Nanobody variants against a phage DUF3127 protein

The target was a DUF3127 domain-containing protein from an uncultured Caudovirales phage: MEELKAKGSIVLIGEPRQVSEKMNLREFVLSIGDKYPQLVQFQAVNERVKFLDGAKVGQECEVKFDLRGREYNGKYYVSLNAWDIRVEAAAPALKPISDEIDDDLPF

The starting nanobody, numbered sequentially along its chain: QVQLQESGGGLVQAGGSLRLSCAASGSSVSDSVLTWYRQAPGKQREWVATMFPDGGTYYASSVEGRFTLSRDNAKNTVYLQMNSLKPEDTAVYYCNLYKGFRQYWGQGTQVTVSS

In silico complex, binder last:
């Protein structure tokens, strides 16, 4: 079965909320696409809520998700349930390379 | 601007019933996640029940079978029917509306169940 995946930058991160006895939800929005960005809402459930701990608006994020849908009173509802969320950290700080040695710097 | 007003609390004998109302303005209850919480003195806020726009309803195990959510879209109001009340149900009940990554809270309504 093929995985549904998306990659984009984080635009919004909601706060975790308890929505049932055994379910916590956290919604977030990615901007997906370069030329014509799409603002796409995803939700994280339960233990996956924690993947967004420490995440900040502007960070790159890759999600794998399921489609969840339901009909109710003639309307069709869909949510994108993220089951794997990988937030890219800021670029690591470079270690100082050089001492004060002159012209034969650096790689 | 979203505002919520709870009503319907009061003093009732154990085994009795109350119906709480949460009237919303500035947002539709049919398009929002509506949640009831309760908080007894000296205790943490406890989740009670949630209603989603898609009709899904969920109840805490301590109230399931006794409490029922419903909504009246024409009045933009959500109801919590509370039957077979117990002294343990004594708390301030808060309505919460979630839409557009924002939560909105009412002021709360007191429910007191005497034994």

All structures and binding effects described here came from computation, not experiment.

The first variant carried D54P in the binder's CDR2. Asp54 had formed a salt bridge and a backbone hydrogen bond with target Arg70 and packed against Arg70 and Tyr77. Computed binding fell sharply. Proline has neither a charge nor a backbone NH, which may have mattered in this version of the loop, but no reliable pose emerged to show the cause.

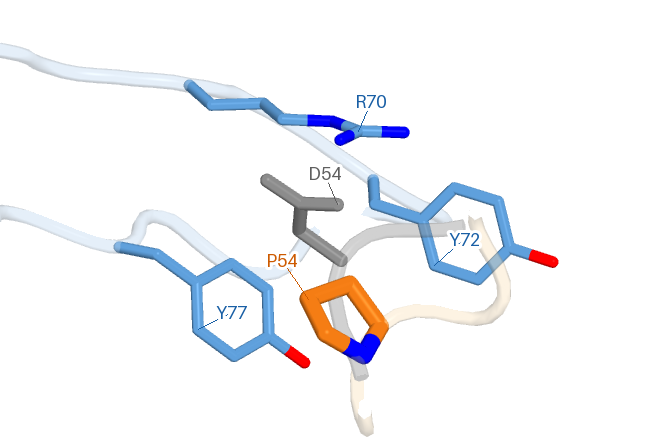
D54P near target Arg70, Tyr72 and Tyr77, with the old side chain gray, the new one orange and target residues blue. Dashes in these pictures mark polar contacts in a single prediction; the text counts only contacts that most of the models share.

F52S/D54T/Y59L/Y98R again replaced Asp54. Binder Phe52 had rested on target Val19 and Leu25, Tyr59 had grazed target Glu21, and Tyr98 in CDR3 had packed on target Arg17 and Glu27, hydrogen-bonding to the latter. The variant ranked far lower. The model could not place it confidently, and no single replacement could be blamed.

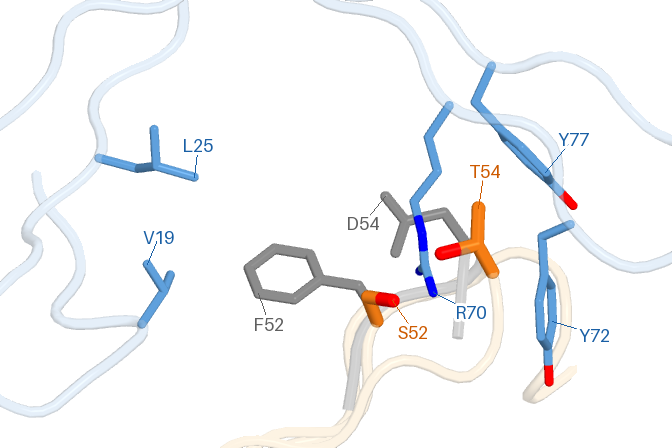
D54T and F52S, overlaid on the earlier pose, near target Val19, Leu25 and Arg70.

V33E replaced a CDR1 valine that only brushed target Arg17. The predicted effect was positive, and this variant became the baseline. Glu33 formed a salt bridge with Arg17, which probably outweighed its closeness to the like-charged target Glu27. Binder Phe101 and Gln103 also gained backbone hydrogen bonds to target Glu15.

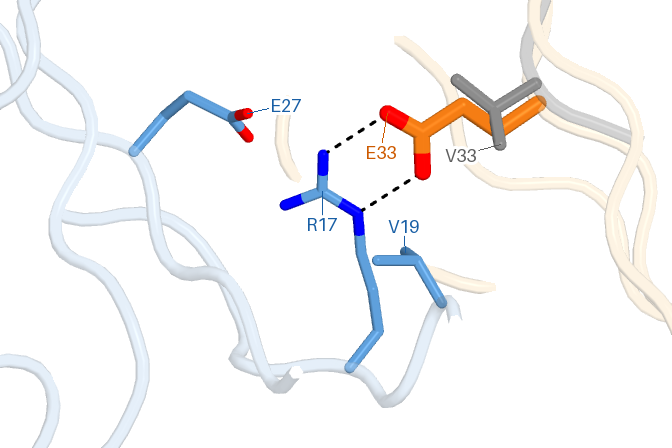
V33E beside target Arg17, Val19 and Glu27.

G56I put a branched side chain in CDR2, where glycine had made marginal contact with target Arg70. Computed binding went up, and Ile56 joined Glu33 in the baseline. It packed against Arg70, so it may have helped by filling space at the interface or by making the loop less flexible.

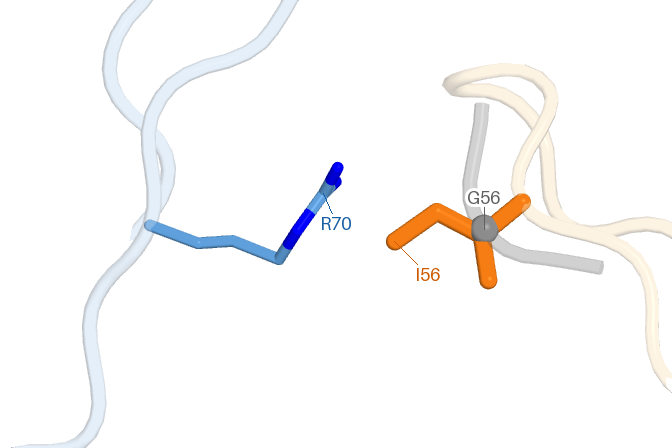
G56I beside target Arg70.

T57L changed the neighboring threonine, which had no lasting contact with the target. The ranking stayed about level, and the baseline was kept. Leu57 made no lasting contact either, the likely reason it mattered so little.

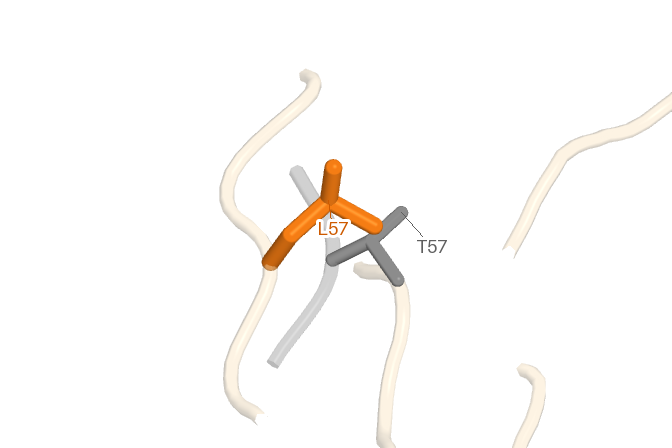
T57L, with no target residue close enough to draw.

T35N replaced another threonine without a steady partner, this time in CDR1. The predicted effect was neutral, so Thr35 stayed. Asn35 also found no partner. Binder Phe101 and Gln103 lost their backbone bonds to target Glu15 while other contacts appeared, suggesting that those bonds were not essential.

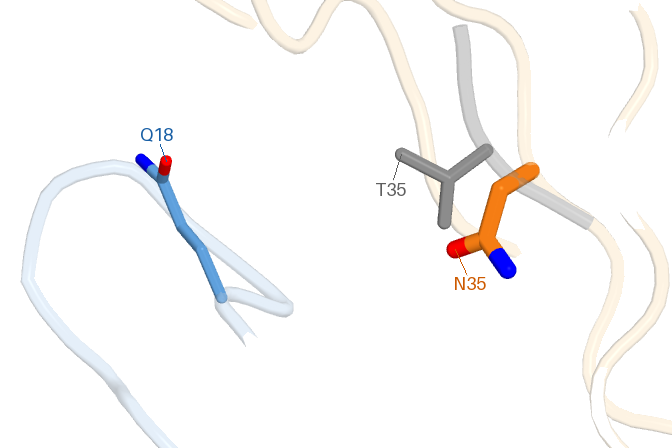
T35N near target Gln18.

In V29I/E33V/Y58N/G100N, the replacements removed the salt bridge from Glu33 to target Arg17 and the tyrosine that lay against target Ser20. Binder Val29 and Gly100 had no regular contacts. This variant was predicted to bind more weakly. Asn58 still touched Ser20 and bonded to the backbone of target Val19, but Val33 scarcely reached Arg17, and CDR2 lost packing elsewhere. Undoing V33E plausibly contributed, though it was not isolated here.

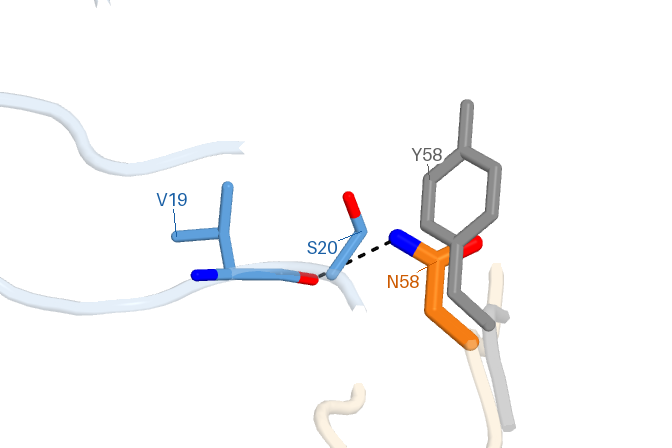
Y58N beside target Val19 and Ser20.

F101K replaced a CDR3 ring that had packed on target Leu12, Gly14, Glu27, Val29 and Gln41, with its backbone bonded to that of Glu15. The variant ranked lower. Lys101 kept much of this and added a hydrogen bond to Gln41, but it no longer packed on Glu27 or Val29. A flexible, charged chain probably covered this partly hydrophobic patch less well than a flat ring.

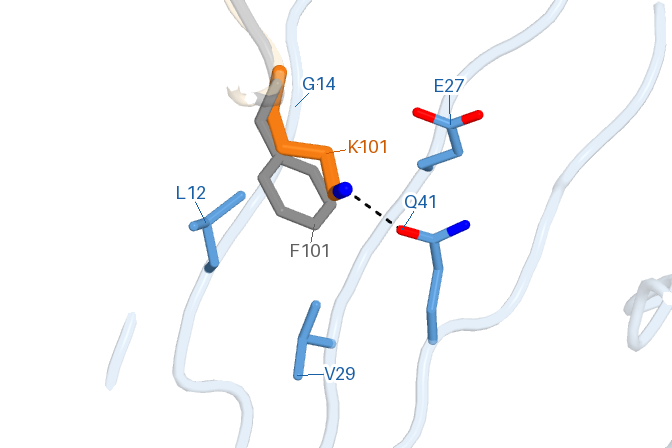
F101K among target Leu12, Gly14, Glu27, Val29 and Gln41.

Y98A removed the ring that lay on target Arg17 and Glu27, along with its hydrogen bond to Glu27. Computed binding went down. Ala98 hardly reached Arg17, and the CDR3 backbone bonds to target Glu15 disappeared, as did the salt bridge from binder Asp54 to target Arg70. A methyl group apparently could supply neither tyrosine's surface nor its polar tip.

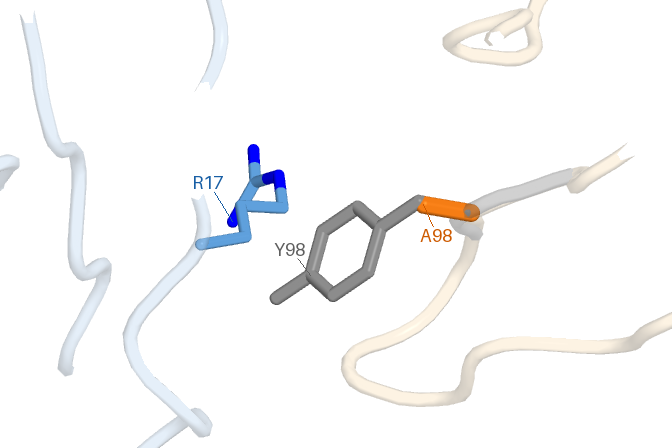
Y98A near target Arg17, with the old binder overlaid on the new pose.

Q103D altered a CDR3 glutamine that had hydrogen-bonded to target Glu15 and the backbone of Pro16 and packed on Arg17. The model found binding about as likely as before, and the baseline stood. Asp103 held none of those contacts, so they seemed dispensable, or were offset by new ones such as binder Tyr58 against target Met23.

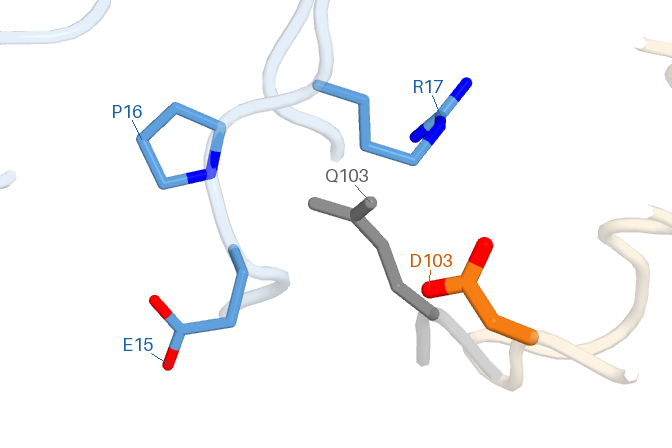
Q103D near target Glu15, Pro16 and Arg17.

F52L shrank the side chain resting on target Val19 and Leu25. Computed binding hardly moved, and the replacement was not kept. Leu52 had no steady contact, which suggested that the ring's packing had contributed little.

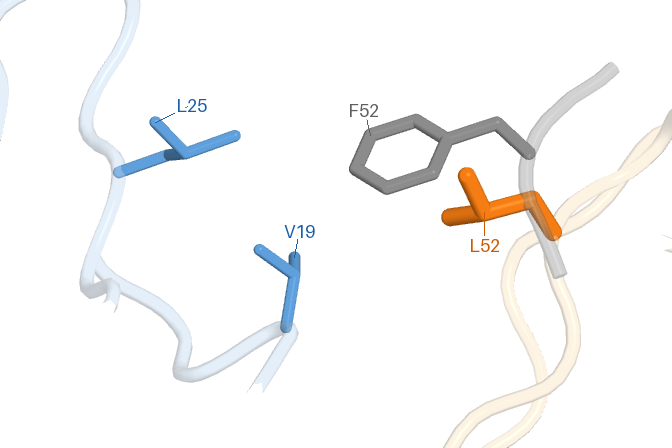
F52L near target Val19 and Leu25.

I56L exchanged the isoleucine lying against target Arg70 for its isomer. The two ranked about equally, and Ile56 stayed. Leu56 only skimmed Arg70, so close packing on that arginine was probably not the whole benefit of replacing glycine.

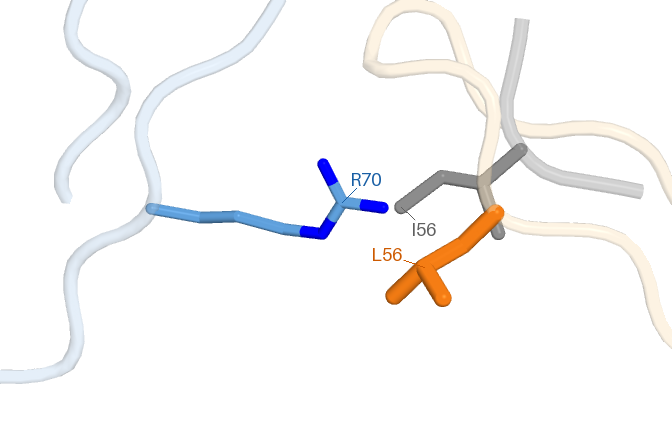
I56L beside target Arg70.

D31G/F52D/D54P/G100Y changed all three CDRs. Binder Asp31 and Gly100 had no steady contacts, Phe52 lay on target Val19 and Leu25, and Asp54 paired with target Arg70 while packing on Tyr72 and Tyr77. The variant was predicted to bind more tightly, and all four replacements entered the baseline. Asp52 took over the salt bridge, binder Tyr58 gained a hydrogen bond to Arg70, and Pro54 sat against the two target tyrosines. Gly31 and Tyr100 remained without partners. Proline packs well on aromatic rings, and the altered surroundings may explain why it was now tolerated, but no one replacement could be credited.

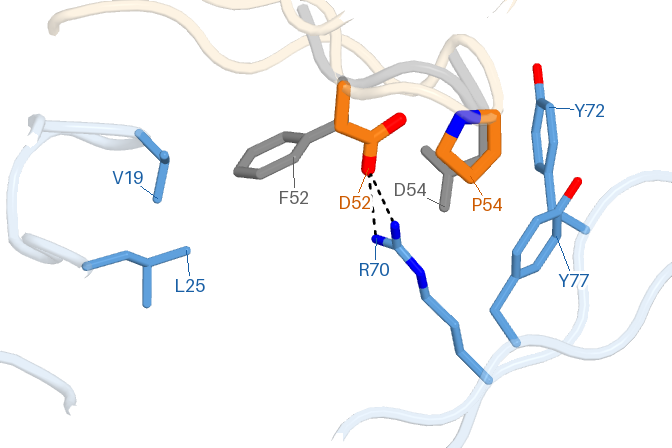
D54P and F52D near target Val19, Leu25, Arg70, Tyr72 and Tyr77.

Y98N replaced a tyrosine that by now both packed on and hydrogen-bonded to target Arg17 and Glu27. The predicted effect was negative. Asn98 kept only the packing on Arg17, and the CDR3 backbone bonds to target Glu15 were lost. Although polar, asparagine was probably too short to span Arg17 and Glu27.

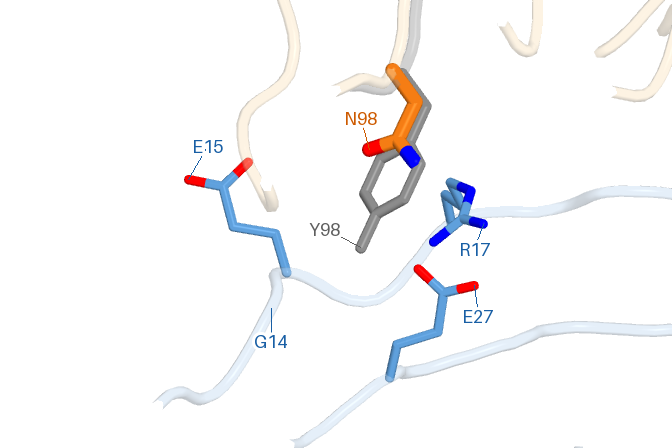
Y98N near target Glu15, Arg17 and Glu27.

I56R/Y58F/Y59F/Y98W changed Tyr98 again, together with Ile56, which now lay on target Tyr72, Tyr58, which bonded to target Arg70, and Tyr59, at the fringe of target Glu21. By the model, this variant was less likely to bind. Arg56 brought positive charge close to Arg70, Phe58 lacked the hydroxyl to bond with it, and the salt bridge from binder Asp52 vanished. Trp98 bonded to target Glu27 but only packed on Arg17. Any of these could have contributed.

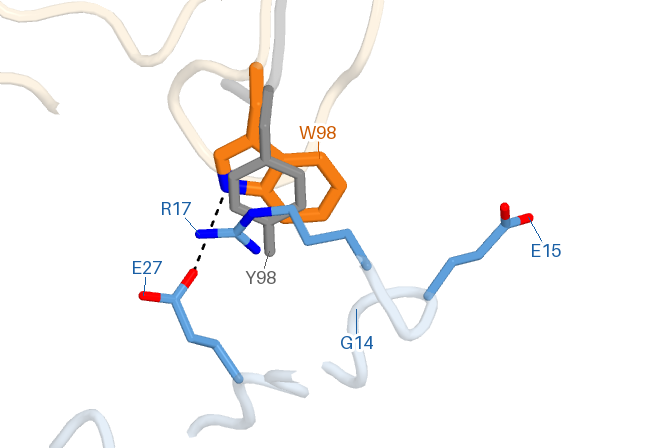
Y98W near target Glu15, Arg17 and Glu27.

D52L removed the aspartate paired with target Arg70. Computed binding was essentially unchanged, and Asp52 was retained. Leu52 made only glancing contact with Arg70, so the salt bridge appeared optional in this baseline. Its absence alone was therefore unlikely to explain the first D54P result, which the contacts left unresolved.

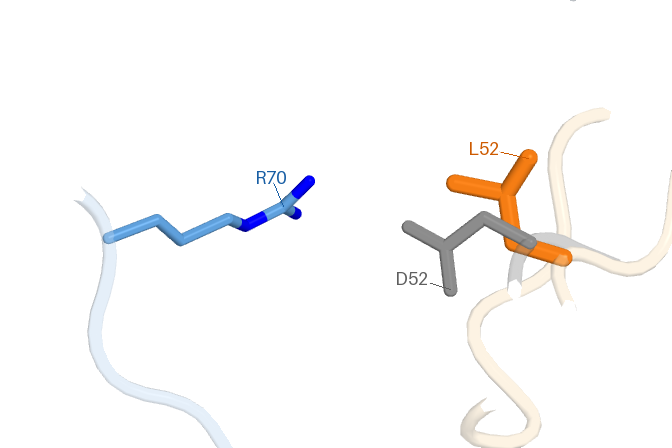
D52L beside target Arg70.

Y98K put a positive charge in place of the tyrosine bridging target Arg17 and Glu27. The predicted effect was strongly negative. Lys98 did form a salt bridge with Glu27, but it also sat close to the positive Arg17. Binder Ser61 lost a hydrogen bond to target Glu21, and the CDR3 backbone bonds to target Glu15 were gone. Repulsion, added to the loss of the ring, probably outweighed the new pairing.

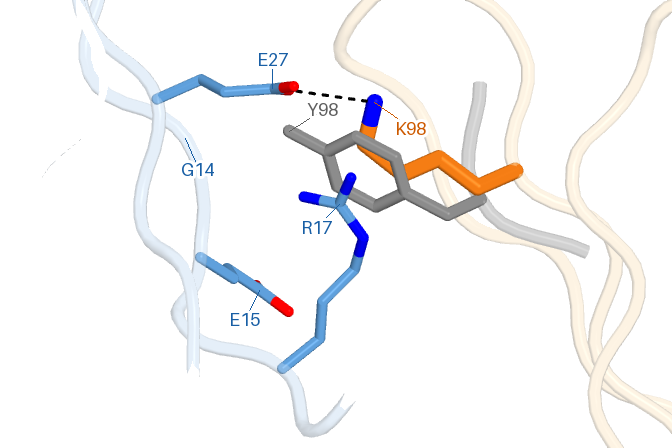
Y98K near target Glu15, Arg17 and Glu27.

T35W/T50D/Y58F/Y59F replaced Thr35, which grazed target Gln18, and Thr50, which packed on target Val19. It also took the hydroxyls from Tyr58, the partner of target Arg70, and Tyr59, near target Glu21. The variant ranked far below the baseline. No trustworthy pose was found, so crowding by tryptophan and a charge against the nonpolar Val19 were only possible explanations.

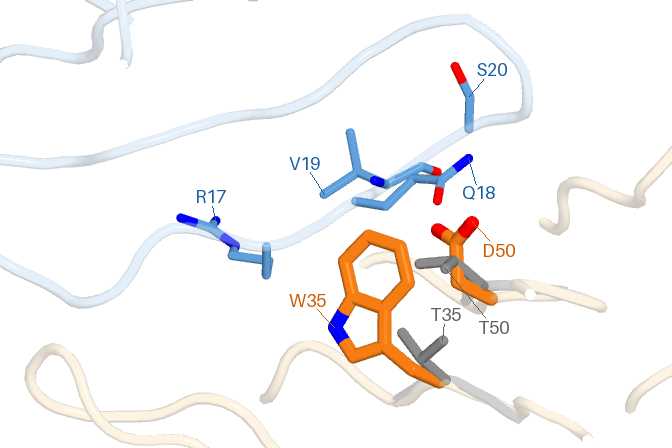
T35W and T50D, overlaid on the earlier pose, near target Gln18 and Val19.

D52E/P54V/Y58K/Y98H changed the two partners of target Arg70, the proline on target Tyr72 and Tyr77, and the tyrosine spanning target Arg17 and Glu27. Computed binding dropped. Glu52 and Val54 preserved their predecessors' contacts, whereas Lys58 lost the bond to Arg70 and His98 engaged Arg17 without reaching Glu27. The latter two were the likelier causes, though neither was tested alone.

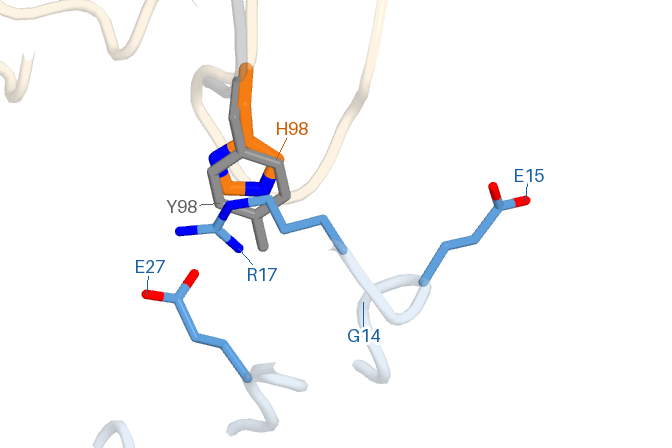
Y98H near target Glu15, Arg17 and Glu27.

The best design overall carried D31G/V33E/F52D/D54P/G56I/G100Y. It was predicted to bind far more tightly than the start, with a confidently modelled interface.

Its sequence was: QVQLQESGGGLVQAGGSLRLSCAASGSSVSGSELTWYRQAPGKQREWVATMDPPGITYYASSVEGRFTLSRDNAKNTVYLQMNSLKPEDTAVYYCNLYKYFRQYWGQGTQVTVSS

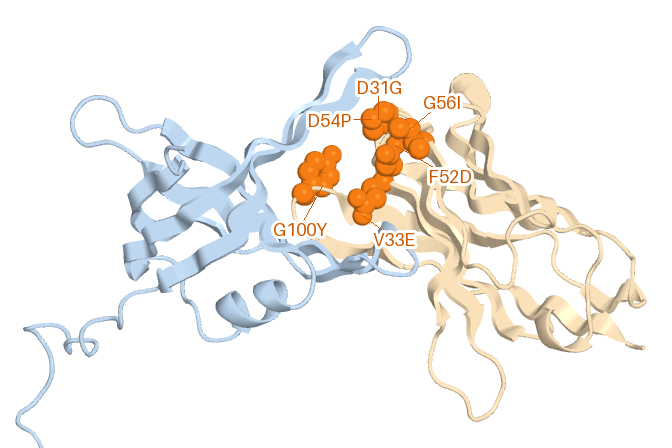
The final complex, with the target pale blue, the binder pale orange and side chains that differ from the start as orange spheres.

The predictions favored a binder built around target Arg17 and Glu27, with glutamate at position 33 to pair with the arginine and tyrosine at 98 to pack on and bond to both. Every variant that replaced Tyr98 ranked lower, and lysine was the worst single replacement there. At binder position 101, they favored phenylalanine over lysine for the patch around target Leu12 and Val29.

Near target Arg70, Tyr72 and Tyr77, the model preferred isoleucine or leucine to glycine at binder position 56. Pro54 suited this region only alongside other replacements, while position 52 accepted either aspartate or leucine. Binder Trp47, Thr50 and Ser61 held the target stretch from Gln18 to Glu21, and Tyr58 bonded to Arg70, but none was varied alone. Replacements at 57 and 103 made little difference. The clearest things to avoid, by these predictions, were losing the rings at 98 and 101 and placing positive charge beside target Arg17, with weaker evidence against doing so beside Arg70.